Exploring a minibinder against a SleB domain protein

The target is the cell wall hydrolase SleB domain-containing protein from Candidatus Thorarchaeota archaeon SMTZ-45.

Target sequence: MNGEGQVYTADAINPLDVDSTLMAKMIFAEDAGGGPQAWIAVGNAALNRLKSGRYGKSLSQVIKGMSSAIQTKSPQWQKADNLEFNDFEQRVFNKIKDVTDGLVSGKIPDTIKGATHFENLNRFPLPYWAKDMDAVARVGRHTYFREKPRLDTKKGE

Starting minibinder: MKISTKKIKKLIKEAKKENPGFFDDIFYIDNIDEIDFDELLDEEDLEALYEILYEYFKDKGGLDLFK

Modelled complex:
């Protein structure tokens, strides 16, 4: 099912596949050329946002809120949203989808130490929100940021 | 059939000289040398990309670059 990328029947929608596909589209639009480690990092940022409860109640809401490519309807997003790929782009998307299937199923661990934010600091200045966060990983062209620990609570106790 | 990632990078750079937006959807960064093609692409990906580049240069008169 997931490896075929097309639905020709009235089969039930698989929520994990819907989430995985949306994540793959977002990663294609944000960092298609980054490679598997960079894709994993971007996807983990979305999962960490969902886990925190501060950025949305569903992965769909989280992804739509975190991606400027989605919000601005970038050309890369429009191509991914419509699944209008040439043969090479389709192969790249399929590789991203394999990664996002692993991420949403819990098979791929967090590689960015709980980071929820990232920016390409080679091309863009330090964002205003980064001043209050810790830079905890650098993967591909992005630096990944985590909220500072809270002093007044120990979550999970 | 081994297609060099180094050759692929060269071909993309040549295409971007006359078409700066070539592959912007994927290789939109200014420094393509920062992309790890060996991690990103397997042999079948390189073949697919090579075919796209071949068709591009066939239409533009640049097939000598493939030698």
């Amino acid at each position: 099912m997931n490896g075929e990328g097309q639905v020709y029947t009235a089969d039930a929608i698989n929520p994990l596949d819907v989430d995985s596909t949306l994540m793959a589209k977002m990663i294609f639009a944000e960092d298609a050329g980054g490679g598997p480690q960079a894709w994993i990092a971007v996807g983990n940022a979305a999962l960490n946002r969902l886990k925190s409860g501060r950025y949305g109640k569903s992965l769909s809401q989280v992804i739509k809120g975190m991606s400027s490519a989605i919000q601005t309807k970038s050309p890369q997003w429009q191509k991914a949203d419509n699944l209008e790929f040439n043969d090479f782009e389709q192969r790249v998307f399929n590789k991203i989808k394999d990664v996002t299937d692993g991420l949403v199923s819990g098979k791929i661990p967090d590689t960015i130490k709980g980071a929820t934010h990232f920016e390409n600091l080679n091309r863009f200045p330090l964002p205003y929100w980064a001043k209050d966060m810790d830079a905890v990983a650098r993967v591909g062209r992005h630096t990944y940021f985590r909220e500072k620990p809270r002093l007044d609570t120990k979550k999970g106790e | 059939m081994k297609i060099s990632t180094k050759k692929i990078k060269k071909l993309i750079k040549e295409a971007k000289k006359e078409n700066p937006g070539f592959f912007d959807d994927i290789f939109y960064i200014d420094n393509i040398d920062e992309i790890d093609f060996d991690e990103l692409l397997d042999e079948e990906d390189l073949e697919a990309l090579y075919e796209i580049l071949y068709e591009y240069f066939k239409d533009k008169g640049g097939l000598d670059l493939f030698k």

All structures and binding effects described here come from computation rather than measurement.

What does F23I+D25L+D45K do to the starting design? Binder loop residue F23 rests on target F88, D25 forms a salt bridge with target K79, and helical D45 pairs with target R91 and K95. The mutant ranks worse and cannot be placed reliably on the target. Losing both acids and bringing a lysine toward positive charges may be responsible.

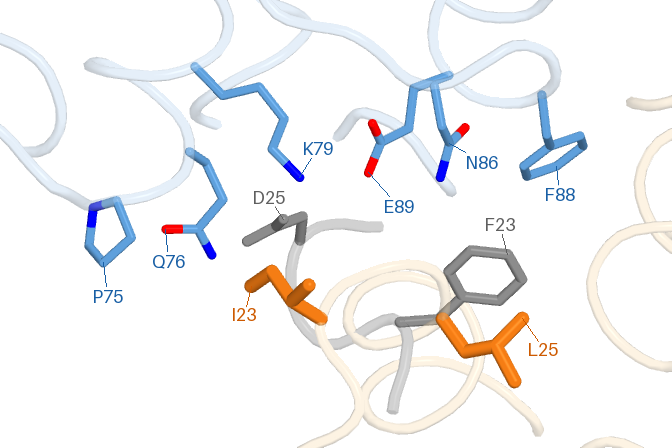
D25L and F23I are overlaid on the earlier pose near target K79, F88 and E89, with old side chains gray, new ones orange and target residues blue. Only one of the repeated predictions is pictured each time, with dashes for its possible hydrogen bonds; the text goes by what most predictions agree on, which may be fewer bonds.

How about F27Y+Y28L, where binder F27 lies against target F88 and binder Y28 only grazes the target around Q76 and R123? Predicted affinity is lower. The binding arrangement becomes uncertain, leaving no contacts to explain why.

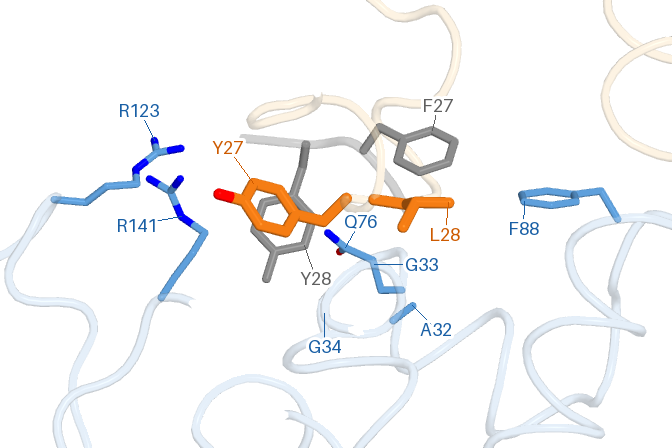
Y28L and F27Y are overlaid on the earlier pose near target G33, Q76, F88 and R123.

What follows from E34L+D45N? Binder E34 brushes target R141, while D45 bridges to target R91 and K95. The pair is predicted to be harmful, with no dependable pose. Asparagine is about the size of aspartate but neutral, so position 45 may need its charge.

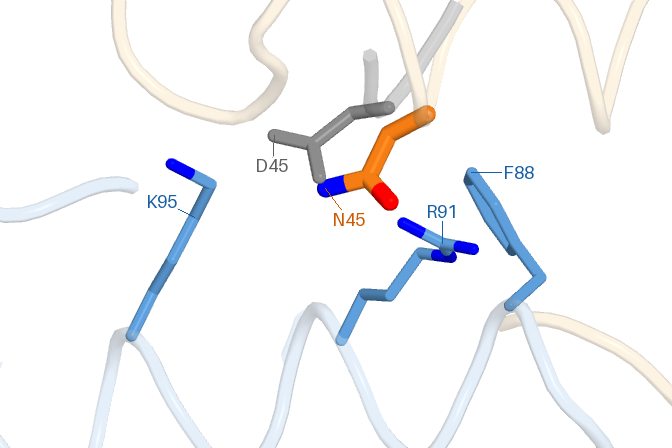
D45N is shown with target F88, R91 and K95.

Next is I26R+I29Y+E39Q. What happens when binder I26, lying against target F28, F88 and E89, changes along with I29 on target R141 and E39 on target P36? The mutant ranks worse and finds no convincing placement. A charged arginine plausibly suits those aromatic rings poorly, though the other edits may contribute.

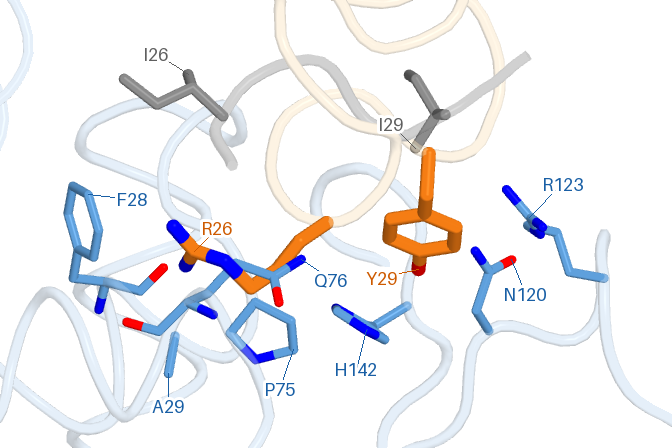
I26R and I29Y are overlaid on the earlier pose near target F28, Q76, N120 and R123.

And D25N+I26F? Binder D25 pairs with target K79 but also sits near the like-charged target E89, and I26 touches target F28, F88 and E89. Predicted affinity is higher, and this becomes the working design. F26 keeps those neighbors and adds target A32, G33 and V92, while N25 gives up the salt bridge and makes backbone hydrogen bonds with target A32 and G33. Fuller hydrophobic packing and relief of repulsion could both help.

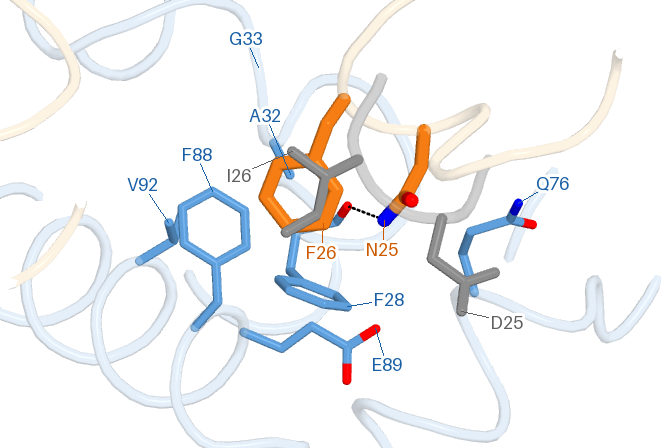
I26F and D25N are shown with target F28, A32, G33, Q76, F88 and V92.

Where does N25M+I35Y+L49I lead? Binder N25 bonds to the target backbone at A32 and G33, I35 skims target G33, and helical L49 leans on target F88. The mutant ranks far worse, without a trustworthy pose. Methionine could make the same backbone bonds, so the cause is unclear.

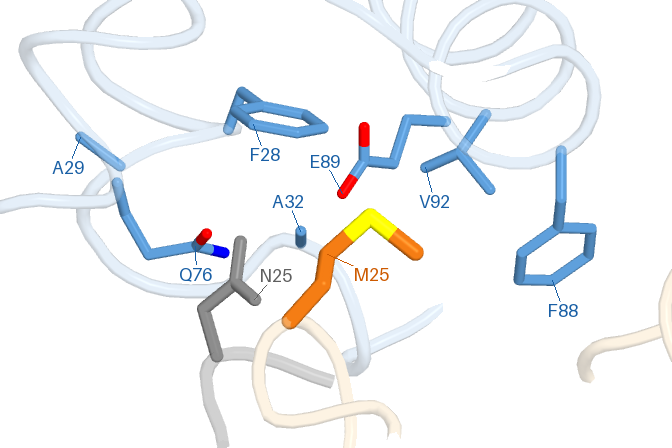
N25M is shown with target F28, A32, Q76 and F88.

What of D24S+I35D, given that binder D24 and I35 only brush target Q76 and G33, respectively? Predicted affinity is lower. Neither new residue holds a contact, and the binder shifts, separating its N25 from target G33 and its F26 from target F28. Peripheral residues may help position the loop.

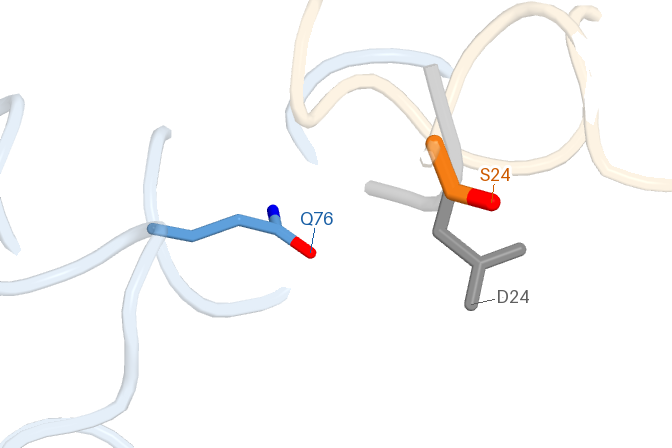
D24S is shown with target Q76.

How does Y28S+N31E+E34T compare? Binder Y28 rests on target R141, N31 grazes that arginine, and E34 grazes target N122. The mutant ranks worse. E31 gains a salt bridge with target R141 and a hydrogen bond to target N120, but binder F27 leaves target F88 and binder L40 leaves target W39. The lost packing may outweigh the polar gains.

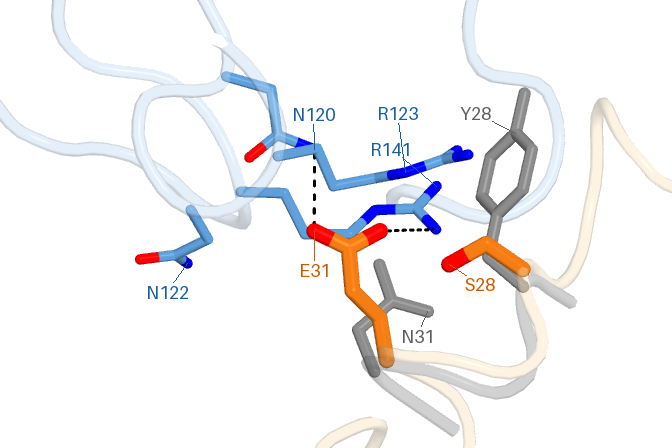
N31E and Y28S are shown with target N120, N122, R123 and R141.

What is the effect of F26Y+E34K? Binder F26 nestles among target F28, A32, G33, F88, E89 and V92, while E34 sits lightly by target N122. Predicted affinity is far lower, and the pose is unresolved. The added hydroxyl may not fit this largely nonpolar pocket, and lysine may be repelled by nearby target arginines.

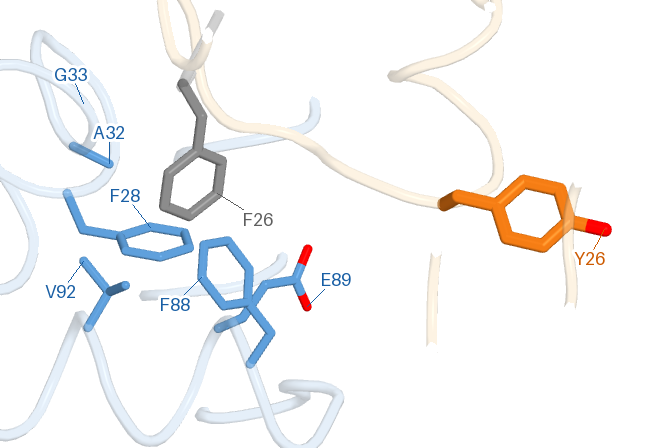
F26Y is overlaid on the earlier pose among target F28, A32, F88 and V92.

What about Y28D+N31Y+L40M? Binder Y28 lies on target R141, N31 just reaches it, and L40 touches target G33 and W39. The mutant ranks far better and becomes the working design. D28 pairs with target R123 and hydrogen-bonds to target N120, Y31 lies across target N122, G140 and R141, and M40 extends its packing to target G35, P36 and V92. Binder D24 also gains a salt bridge with target K79. Charge matching and broader packing probably combine, but no edit can be credited alone.

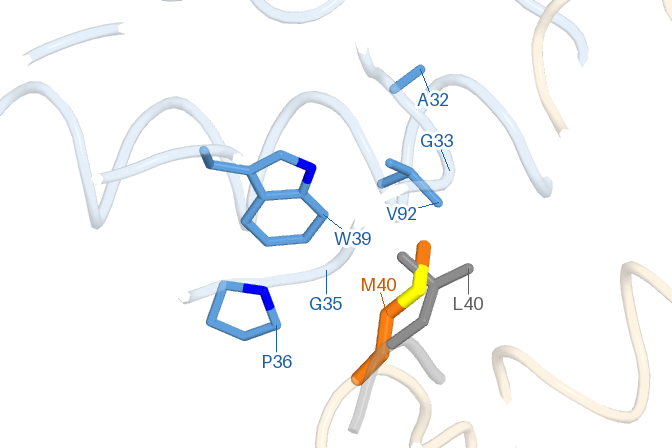
L40M is shown with target G33, G35, P36, W39 and V92.

What does F22D+D64G do, when neither binder F22 in the loop nor D64 in the third helix steadily touches the target? It is predicted to be very harmful. The replacements make no lasting contacts either, yet binder F23 loses target F88 and E89. The effect seems indirect, perhaps through the binder's own fold.

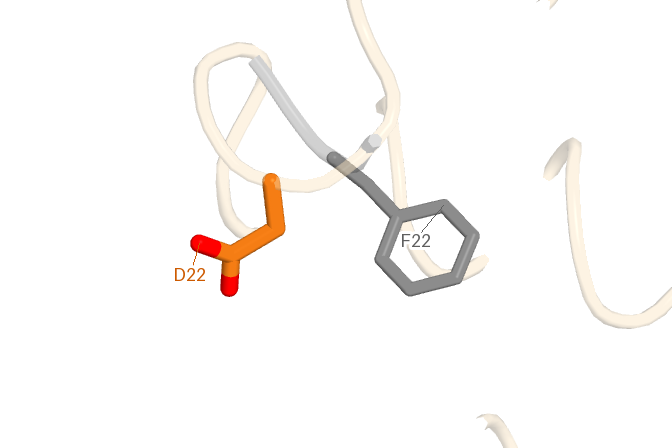
F22D is shown, with no target residue close enough to draw.

And F22D+K67Q, where the binder's terminal K67, like F22, has no lasting target contact? This mutant ranks worse. Both new residues stay off the target, and binder F23 again loses its packing. The shared edit suggests that F22 supports its neighbor, although it is never changed alone.

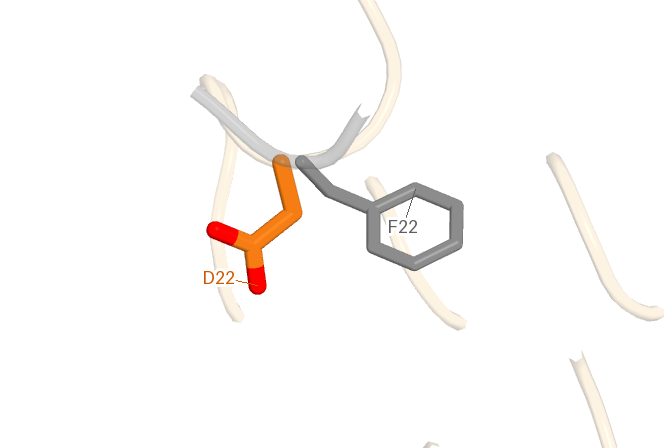
F22D is shown without any nearby target residue.

How does F26L+D30Q fare? Binder F26 occupies the pocket by target F28, F88 and V92, while D30 pairs with target R123 and hydrogen-bonds to target N122. Predicted affinity is far lower. L26 no longer reaches target F28 or V92, and Q30 merely rests against target R123. An underfilled pocket and a missing salt bridge are both likely costs.

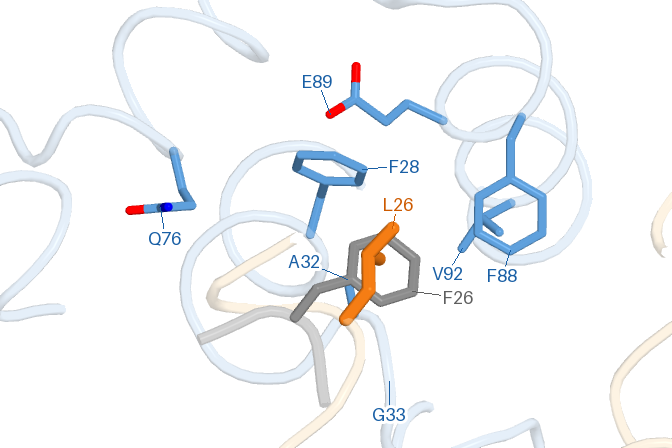
F26L is shown with target F28, A32, G33, F88 and V92.

What comes of F23V+L41M, with binder F23 on target F88 and E89, and L41 also on target F88? The mutant ranks far worse. M41 keeps its contact, but V23 loses touch, and binder D28 and D30 lose their salt bridges to target R123. Valine may be too short to anchor the loop.

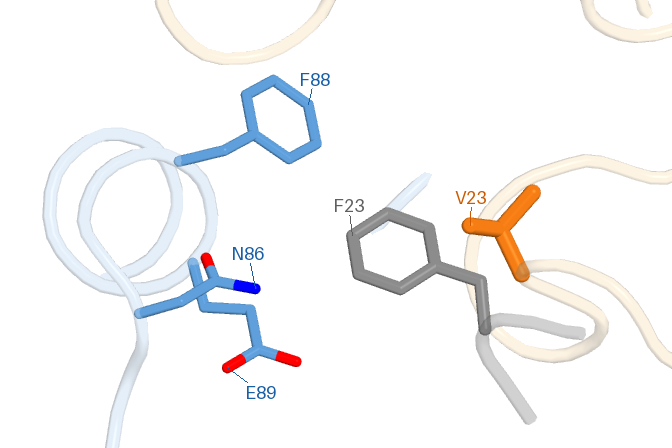
F23V is shown with target N86, F88 and E89.

What happens with D24Y+Y31H+E44Q? Binder D24 pairs with target K79, Y31 covers target N122, G140 and R141, and helical E44 pairs with target R91. The combination is predicted to be very harmful. Y24 loses contact, H31 leaves target G140 but hydrogen-bonds to target N122 and R138, and Q44 hydrogen-bonds to target R91. These bonds apparently cannot make up for the lost charge pairing and packing.

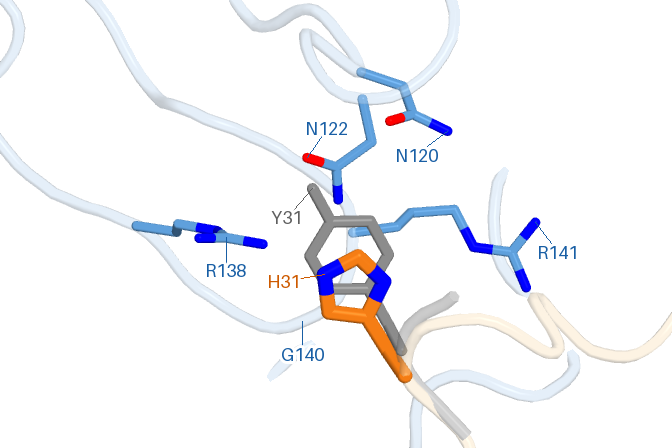
Y31H is shown with target N122, R138, G140 and R141.

And D28T+D30K? Binder D28 and D30 both form salt bridges with target R123 and hydrogen-bond to target N120 and N122, respectively. Predicted affinity is far lower. T28 hardly reaches the arginine, and K30 puts a positive charge beside it, probably turning attraction into repulsion.

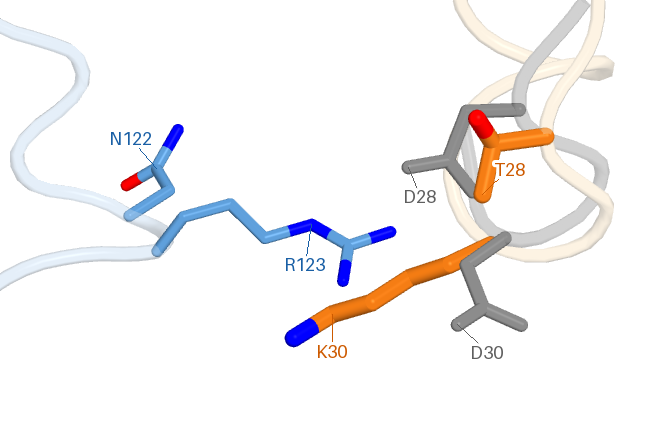
D28T and D30K are shown near target N122 and R123, with the old binder overlaid on the new pose.

What does D24S+Y31N bring, where binder D24 meets target P75, Q76 and K79, and Y31 spans target N122, G140 and R141? The mutant ranks far worse. S24 only hydrogen-bonds to target Q76, N31 packs only against target R141, and binder F26 loses its backbone hydrogen bonds. The smaller side chains seem to brace the loop less well.

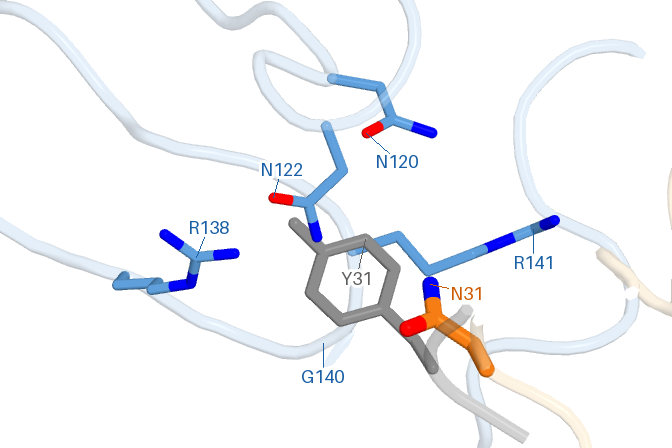
Y31N is shown with target N122, G140 and R141.

How about D28Y+L41I? Binder D28 engages target N120, R123 and R141, and L41 sits on target F88. The pair is predicted to be very harmful. I41 retains its packing, whereas Y28 makes no steady contact and binder D24 parts from target K79. This supports the inference that aspartate at 28 matters, though L41I may share the cost.

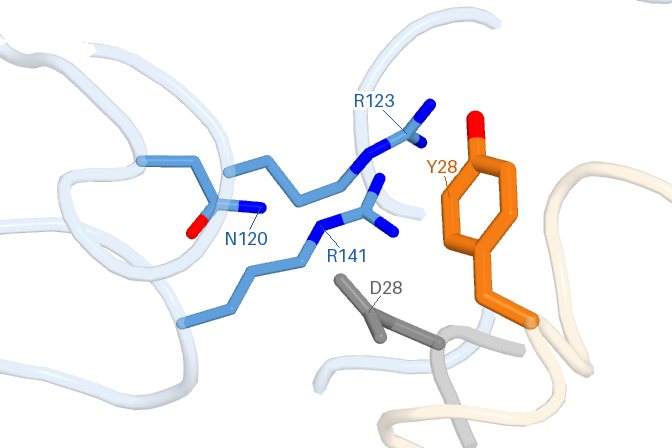
D28Y is shown with target N120, R123 and R141.

What results from N25H+F26Y+L49I? Binder N25 makes a backbone hydrogen bond to target R141, F26 fills its pocket, and L49 rests on target F88. The mutant ranks far worse, and no reliable complex emerges. F26Y and L49I have each appeared in another mutant with that result, so both are suspect, but neither is tested alone.

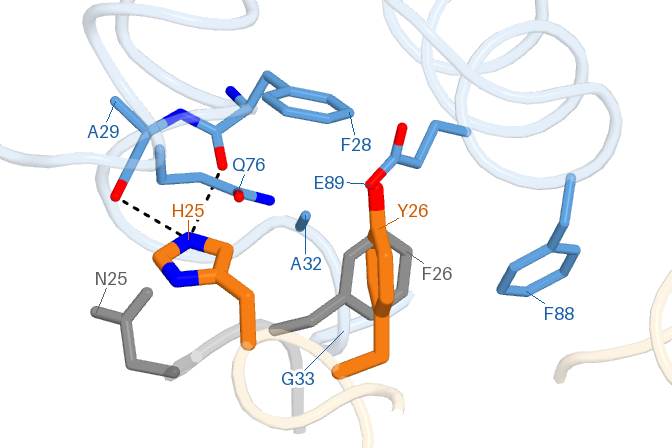
F26Y and N25H are overlaid on the earlier pose near target F28, A32, Q76 and F88.

The best design overall carries D25N+I26F+Y28D+N31Y+L40M. It ranks far better than the start, and its interface is predicted with confidence.

Final minibinder: MKISTKKIKKLIKEAKKENPGFFDNFFDIDYIDEIDFDEMLDEEDLEALYEILYEYFKDKGGLDLFK

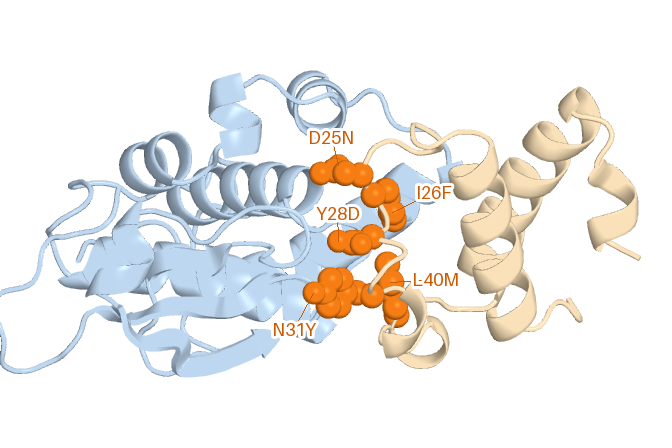
The whole final complex shows the target in pale blue, the binder in pale orange and the side chains that differ from the start as orange spheres.

The predictions favor a hydrophobic center with acidic edges, although every mutant combines edits and individual preferences remain inferences. At the center, binder F26 fills the pocket formed by target F28, A32, G33, F88 and V92. Binder F23, F27, L41, A48, L49 and I52 gather around target F88, M40 reaches along target P36 and W39, and the broad ring of Y31 covers target N122, G140 and R141.

At the edges, the favored design sets acids against the target's basic residues: binder D24 with K79, D28 and D30 with R123, E34 with R138, and D42, E44 and D45 with the R91 and K95 patch. Binder position 25, which starts near target E89, holds a neutral asparagine.

The predictions argue against neutralizing or reversing those acids, shrinking binder F23 or Y31, or putting leucine, tyrosine or arginine at 26. They also favor leaving binder F22 in place, since a residue with no steady target contact may still shape the loop that makes so much of the interface.